Substitutions in a minibinder against a sulfatase-modifying factor enzyme-like domain

The target was a sulfatase-modifying factor enzyme-like domain-containing protein.

Target sequence: MDRKTGENIARPEYWNDPIWNKLDYPVVGVCYYEAEAYAKWACKRLPTEQEWEKAARGEDGRQYPWGDEFDTARCNSYESGIGHTTPVTQYYNGVSPYGCFDMSGNVWEWCSSWYDESITLRVLRGGSWLYEPGYLRASTRNRNYSVNRNNNLGFRLVQDIP

Starting minibinder sequence: MPKYEKIAEFRFKRESDGKTKEAVIVVEEYRRYSDPEGPPMFRTTIYNNGRVANQYNLSLELLKEAWPDILEVARELLR

Backbone model:
């Protein structure tokens, strides 16, 4: 049912909204295809969910990038009470074992993986400022239609090592 | 920000093994900020015991196509 309608790359929905378009904040309101096009322009790609989870979790199966206990002071979740995105460097005490910021919270992140065998829905990872702690676990998967855009949904890039 | 107007709400409840589970689907109509004169869009939020579990922003045609899957997501929350 993913209607890959050939949507031309549109401007992100919130590009001109001053709440959502601040320069040091994550870009939100992009659909999968817009994130993918940006990645290709930058000579990079979107992560698979396996790559995403590895970056968030490292090697020891931890629940959150910083350990096994949820901590509202280390991430931007519904429990943080902020109600919008935060700067990409704000939670230095919530970085993953590899130093990645916001692998739990702030914005959901598009992965290139399909959610299941129906190949209809793309994987989202990490949770967001709108979601409760359970969705912020490094292992938790969510999903959405490739054309969907939310004010709590963005992406990060990965680069192949030559 | 778009103005969101609630147009529908669907509540599902299951009581099992001493636990109460509730899933609520809220549908809100709005006009895109980037295209205010275009067709309406629909923000559909699934709540799990009052907390957001998923959220969609789809045209009416896509929402109709997605509706069975959205219902299944709500049903999974009740299991």

All structures and binding effects described here are model predictions, and experiments might show something different.

The first variant was V52I+N54Y, in the binder's fourth strand. V52 had packed against target L130 and Y131, while N54 had hydrogen-bonded to target N142 and the backbone of R143. The predicted verdict was greatly reduced binding. The model could no longer place the binder reliably. Tyrosine is probably too large to reproduce the short polar contacts of asparagine, and isoleucine may have crowded the neighboring patch, but the two effects could not be separated. The starting design remained the running best.

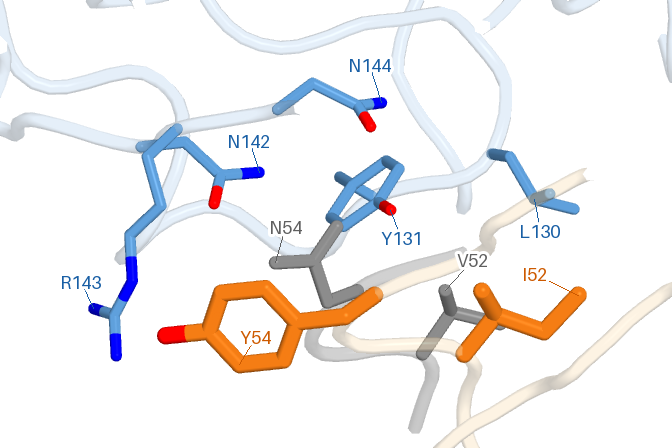
V52I+N54Y near target L130, Y131, N142, R143 and N144, with old side chains in gray, new ones in orange and target residues in blue. The close-ups each come from a single predicted structure, whose polar contacts are dashed; some don't hold up in repeat predictions, and the text doesn't count them.

E28N replaced an acidic residue in the binder's second strand that had made no lasting contact with the target. Predicted binding after this substitution was weaker. The asparagine did not engage the target either, so the contacts offered no explanation. Asparagine is generally a poor strand former, and the cost may have arisen within the binder's own sheet.

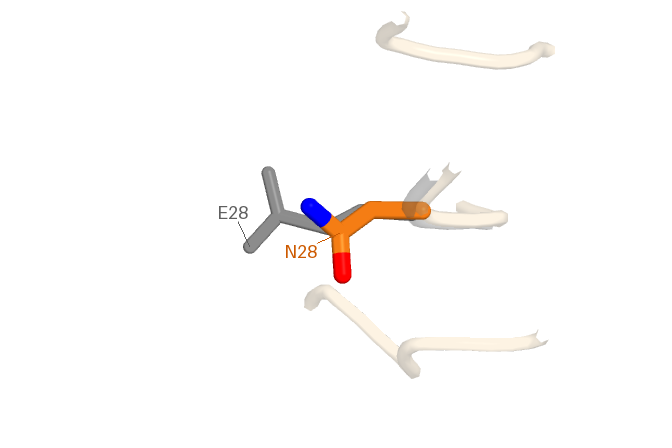
E28N on the binder, with no target residue near enough to be drawn.

Q55E+E76R changed the charge at two binder positions. Q55, in the fourth strand, had formed backbone hydrogen bonds with target N144 and N150, and E76, in the helix, had formed a salt bridge with target R143. Given this pair, the model expected sharply diminished binding. It found no dependable docked arrangement. An arginine at 76 would face another positive charge, and a glutamate at 55 might be costly to bury against neutral side chains. Either could have been responsible.

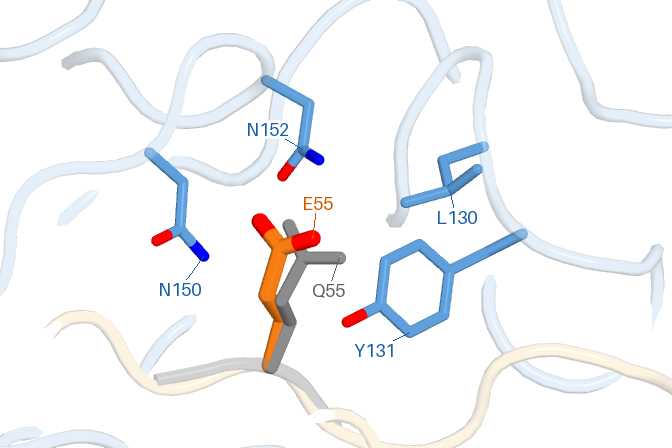
Q55E, with the variant laid onto the earlier design's pose, near target L130, Y131, N150 and N152.

R32L removed a positive charge from a binder loop, where it had sat close to the like charge of target R149. When R32L was modeled, the complex was destabilized. The leucine made no persistent contact with the target. Relieving a repulsion would ordinarily help, so the contacts did not account for this result. One possibility is that an exposed hydrophobic side chain suited the loop less well than arginine.

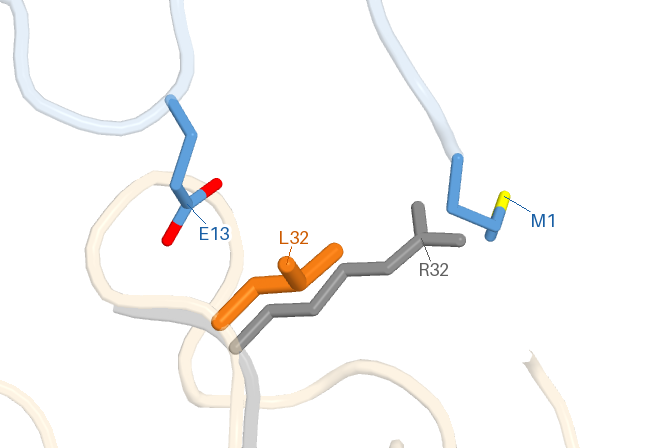
R32L, shown with target M1 and E13.

R51K kept the positive charge at a position in the binder's fourth strand. The arginine had lain against target Y78 and E132 and formed salt bridges with target E79 and E132. With R51K, predicted binding deteriorated severely versus the running best. The binder's placement became uncertain. Charge alone was evidently not enough: arginine's flat guanidinium group can rest on an aromatic ring while donating hydrogen bonds in several directions, which lysine's compact amine probably could not match.

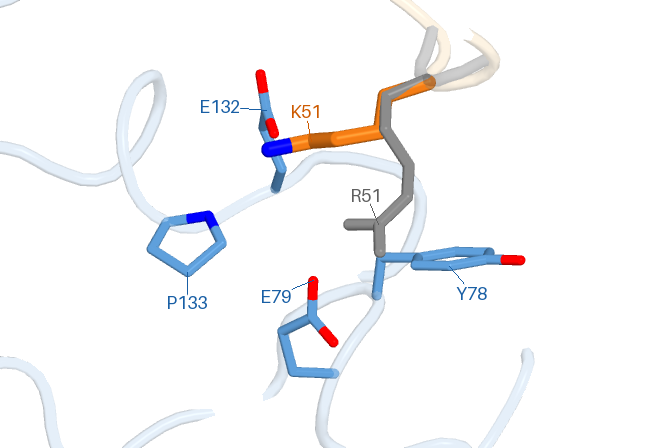
R51K, with the variant laid onto the earlier design's pose, beside target Y78, E79, E132 and P133.

Y4K+A66L combined substitutions near the binder's N-terminus and in its helix. Y4 had had no regular partner on the target, and A66 had packed against target Y145. Relative to the running best, the pair made the predicted interaction weaker. K4 stayed clear of the target, and L66 still rested on Y145. However, binder D69 lost its hydrogen bond to Y145, binder N57 lost its bond to target N150, and binder Q55 exchanged a backbone bond to N150 for a side-chain one. The larger leucine may have disturbed the fit around Y145, although Y4K could also have contributed.

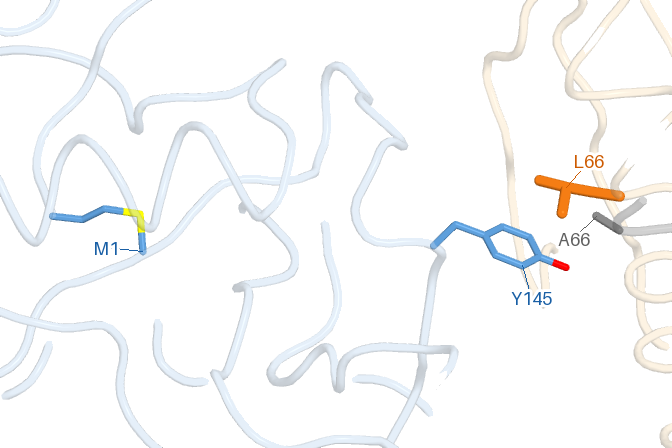
A66L, shown with target M1 and Y145.

A53G removed a methyl group from the binder's fourth strand, at a residue whose backbone had hydrogen-bonded to target N142. The model's verdict was a large loss of binding. No trustworthy pose emerged. Glycine can make the same backbone bond in principle, so the likely cause was its flexibility, which would loosen a strand that had to line up with the target. The methyl group may also have provided some packing.

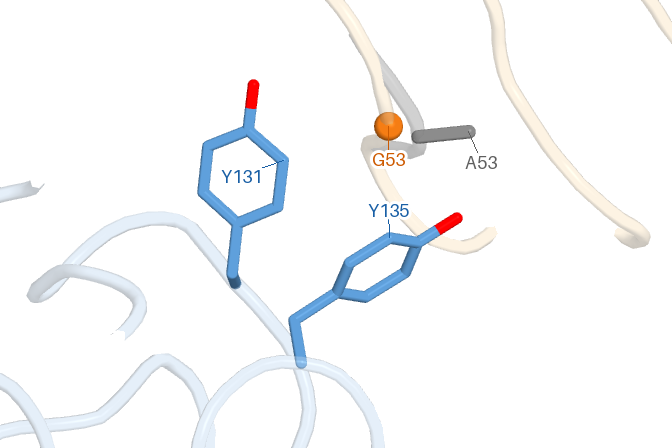
A53G, with the variant laid onto the earlier design's pose, near target Y131 and Y135.

R51Q put a neutral amide in place of the binder arginine that had packed on target Y78 and paired with target E79 and E132. Binding after R51Q was predicted to be much reduced. The model again failed to settle on a complex. Glutamine can donate hydrogen bonds, but it is shorter and cannot form salt bridges. Together with the lysine result, this suggested that the acidic patch needed both the charge and the shape of arginine.

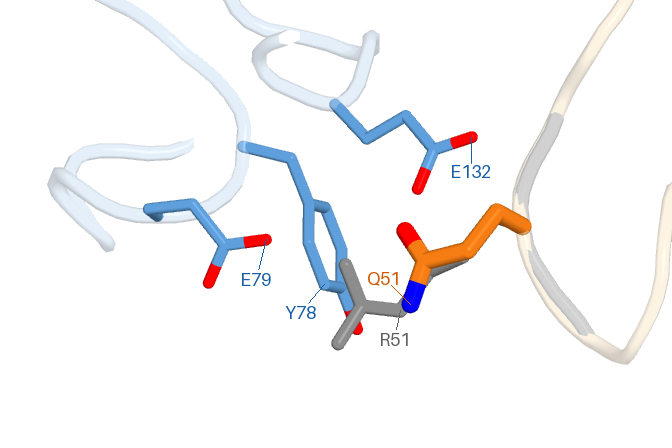
R51Q, with the variant laid onto the earlier design's pose, beside target Y78, E79 and E132.

Y56K exchanged an aromatic residue in the binder's fourth strand for a flexible, charged one. The tyrosine had packed against target N144 and Y145. Given Y56K, the model expected far poorer binding. It could not dock this variant with any confidence. A broad ring probably covered this uncharged surface in a way that lysine could not, and partly burying an amine there would carry its own cost. The starting design was still the running best.

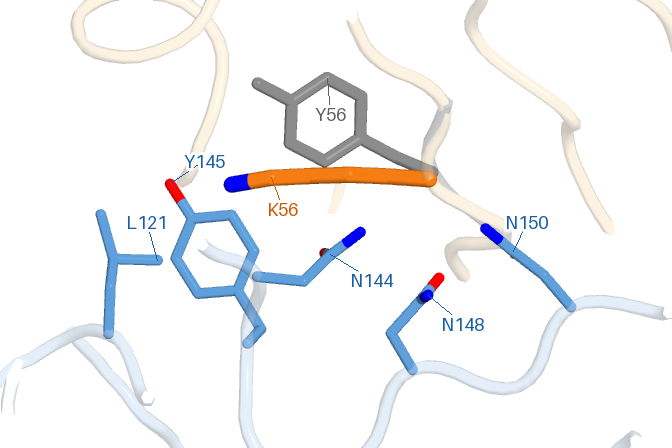
Y56K, with the variant laid onto the earlier design's pose, among target L121, N144, Y145, N148 and N150.

R79E reversed the charge of the binder's C-terminal residue, which had made no sustained contact with the target. When R79E was modeled, the complex was stabilized. The glutamate had no direct partner either, so the gain was not explained by contacts. A more negative end to the helix might have suited the region around target R143 at longer range, but this was only conjecture. R79E was carried forward in the new running best.

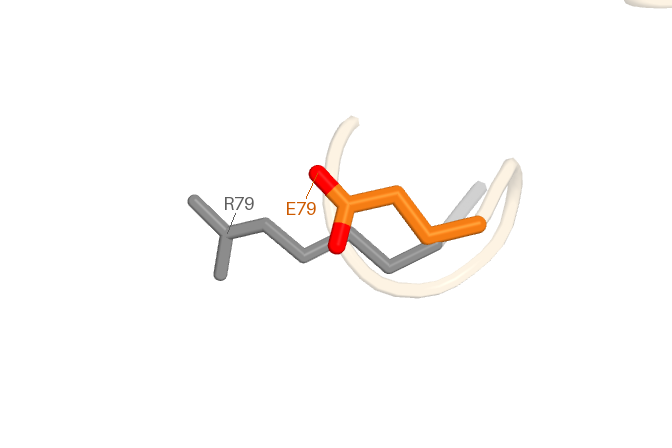
R79E on the binder, with no target residue within drawing distance.

Y4R was made on that background, in which binder Y4 just grazed target Y14. Predicted binding fell below that of the running best. The arginine kept no steady hold on the target. So light a contact seemed a thin explanation, and the tyrosine may also have supported the binder's own structure. The result gave further reason not to blame the earlier Y4K+A66L loss on A66L alone.

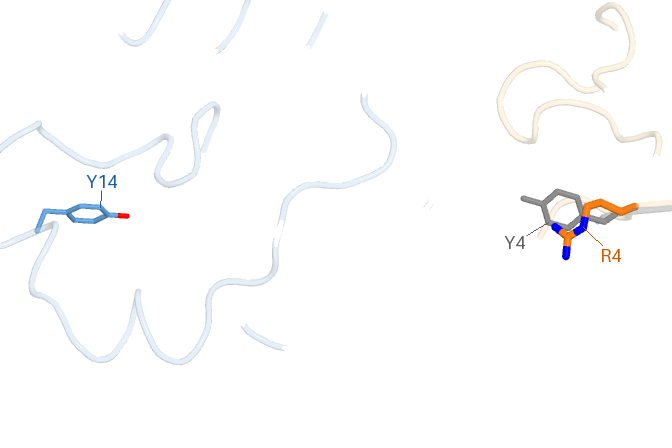
Y4R, shown with target Y14.

Y4M+Y33T replaced two loop tyrosines on the binder. Y4 had brushed target Y14. In the running best, Y33 had formed hydrogen bonds through its own backbone to target E13 and to the backbone of target N16, and had packed against N16 and D17. Relative to that design, the pair made the predicted interaction much weaker. M4 had no stable contact, and T33 retained only a faint touch on E13. Threonine was probably too short to cover this secondary patch, though every variant that replaced Y4 had also fared worse, so the loss could not be assigned to Y33T alone.

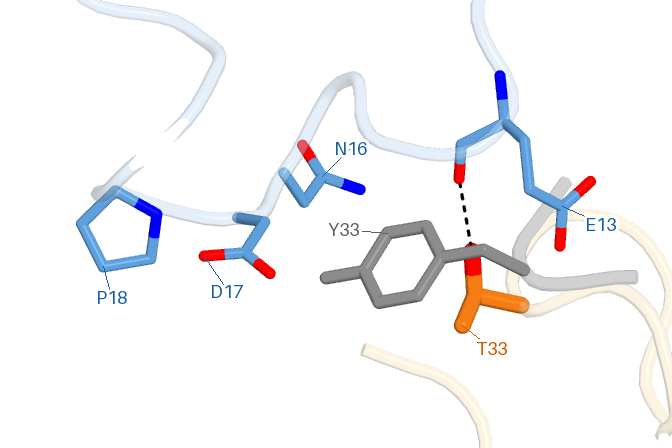
Y33T near target E13, N16, D17 and P18.

L62I+W67I altered two hydrophobic residues in the binder's helix. L62 had made only marginal contact with target V147, and W67 had made no consistent target contact. The predicted verdict was improved binding. I62 still only skimmed V147, and I67 remained out of contact. The gains appeared elsewhere: binder Q55 added a side-chain hydrogen bond to target N150, and binder D69 now packed on target Y145. Repacking within the binder may have seated the helix and strand more favorably, though neither substitution was tested alone. Both were carried forward with R79E as the running best.

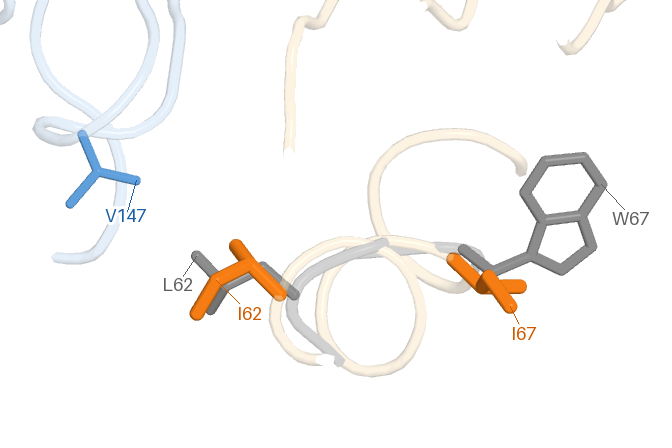
L62I+W67I, shown with target V147.

N54H+E76W introduced rings at two polar binder positions. In the running best, N54 had hydrogen-bonded to target N142, N144 and the backbone of R143, while E76 had held its salt bridge to R143. Predicted binding after the pair was greatly reduced. The binder shifted, and neither new residue stayed in contact with the target. Binder A53 lost its backbone bond to N142, Q55 its side-chain bond to N150, and Y56 its packing on N144. Both substitutions removed a partner of R143, which may have unseated the strand, but their individual shares were unknown.

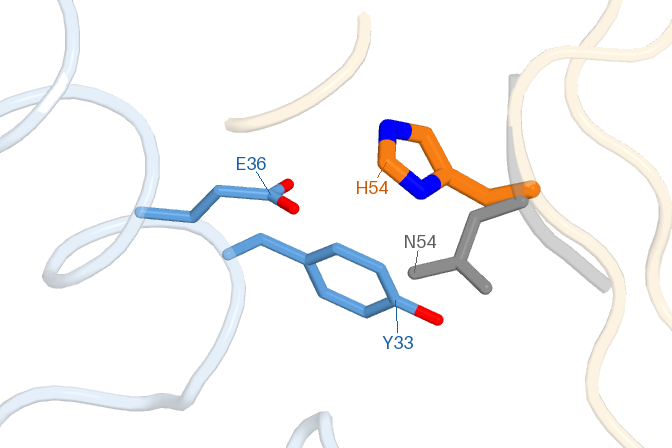
N54H, with the old binder laid onto the new pose, near target Y33 and E36.

R51N placed a short amide at the binder position where arginine had spanned target Y78, E79 and E132. Given R51N, the model expected severely diminished binding. The binder adopted a different pose, in which N51 had no lasting contact with the target. Asparagine has neither the reach nor the charge of arginine. With lysine and glutamine also scoring poorly, R51 appeared to be an anchor that helped set the binder's orientation.

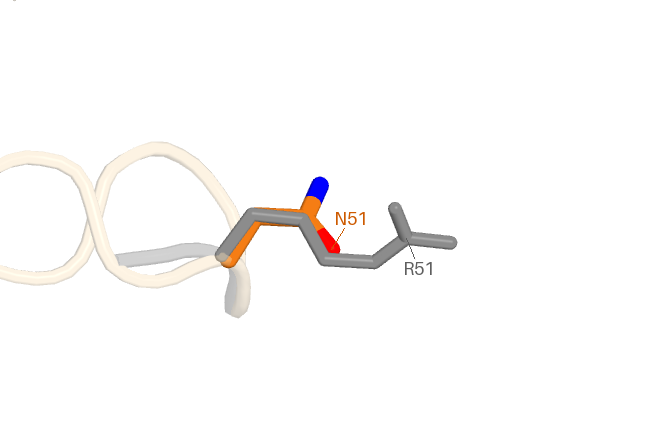
R51N, with the old binder laid onto the new pose and no target residue close enough to be drawn.

Q55H+Y56H changed adjacent residues in the binder's fourth strand. Q55 had made backbone hydrogen bonds to target N144 and N150 and a side-chain bond to N150, and Y56 had packed against target N144 and Y145. When the pair was modeled, the complex was strongly destabilized. H55 kept the backbone bonds, and both hydrogen-bonded to and packed against target Y131 and N150. H56, however, left N144 and Y145 and rested on target N148. Loss of the tyrosine's packing was the likelier cause, in keeping with Y56K, although H55 was not tested separately. Added contacts at one position did not guarantee a better design.

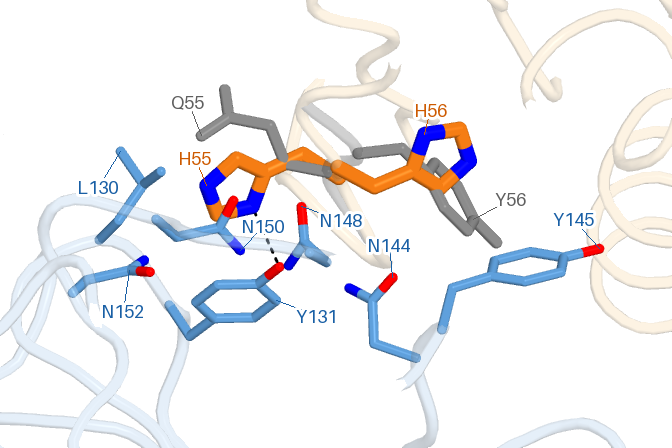
Q55H+Y56H among target L130, Y131, N144, Y145, N148, N150 and N152.

The best design overall was L62I+W67I+R79E. It was predicted to bind far better than the starting design, and its interface was modeled with confidence.

Final minibinder sequence: MPKYEKIAEFRFKRESDGKTKEAVIVVEEYRRYSDPEGPPMFRTTIYNNGRVANQYNLSLEILKEAIPDILEVARELLE

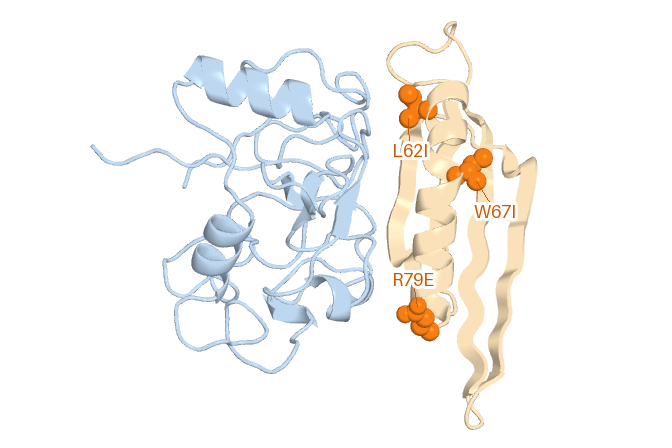
The whole final complex, with the target in pale blue, the binder in pale orange and the side chains that differ from the start as orange spheres.

For this target, the predictions favored a binder strand, residues 51 to 58, laid along the target's N142 to N144 strand and the loop that follows, with backbone hydrogen bonds from A53, Q55 and N57. The clearest requirements came from single substitutions: arginine at 51 for target Y78, E79 and E132, alanine over glycine at 53, and tyrosine over lysine at 56 for target N144 and Y145. Paired substitutions gave less direct support for valine at 52 against target L130 and Y131, a small amide at 54 for target N142 to N144, and glutamine at 55 by target N150. In the best model, binder L58, A66 and D69 also surrounded target Y145, and an acidic residue at binder position 76 paired with target R143.

The predictions disfavored any tested replacement of binder R51 or Y56, glycine in the binding strand, and variants with rings at 54 or without the acid at 76. They also favored leaving binder Y4, E28, R32 and probably Y33 in place, even where contacts looked slight or unhelpful. The modeled gains came from the binder's helix and C-terminus, at positions with little or no target contact, while the side chains of the binding strand stayed unchanged.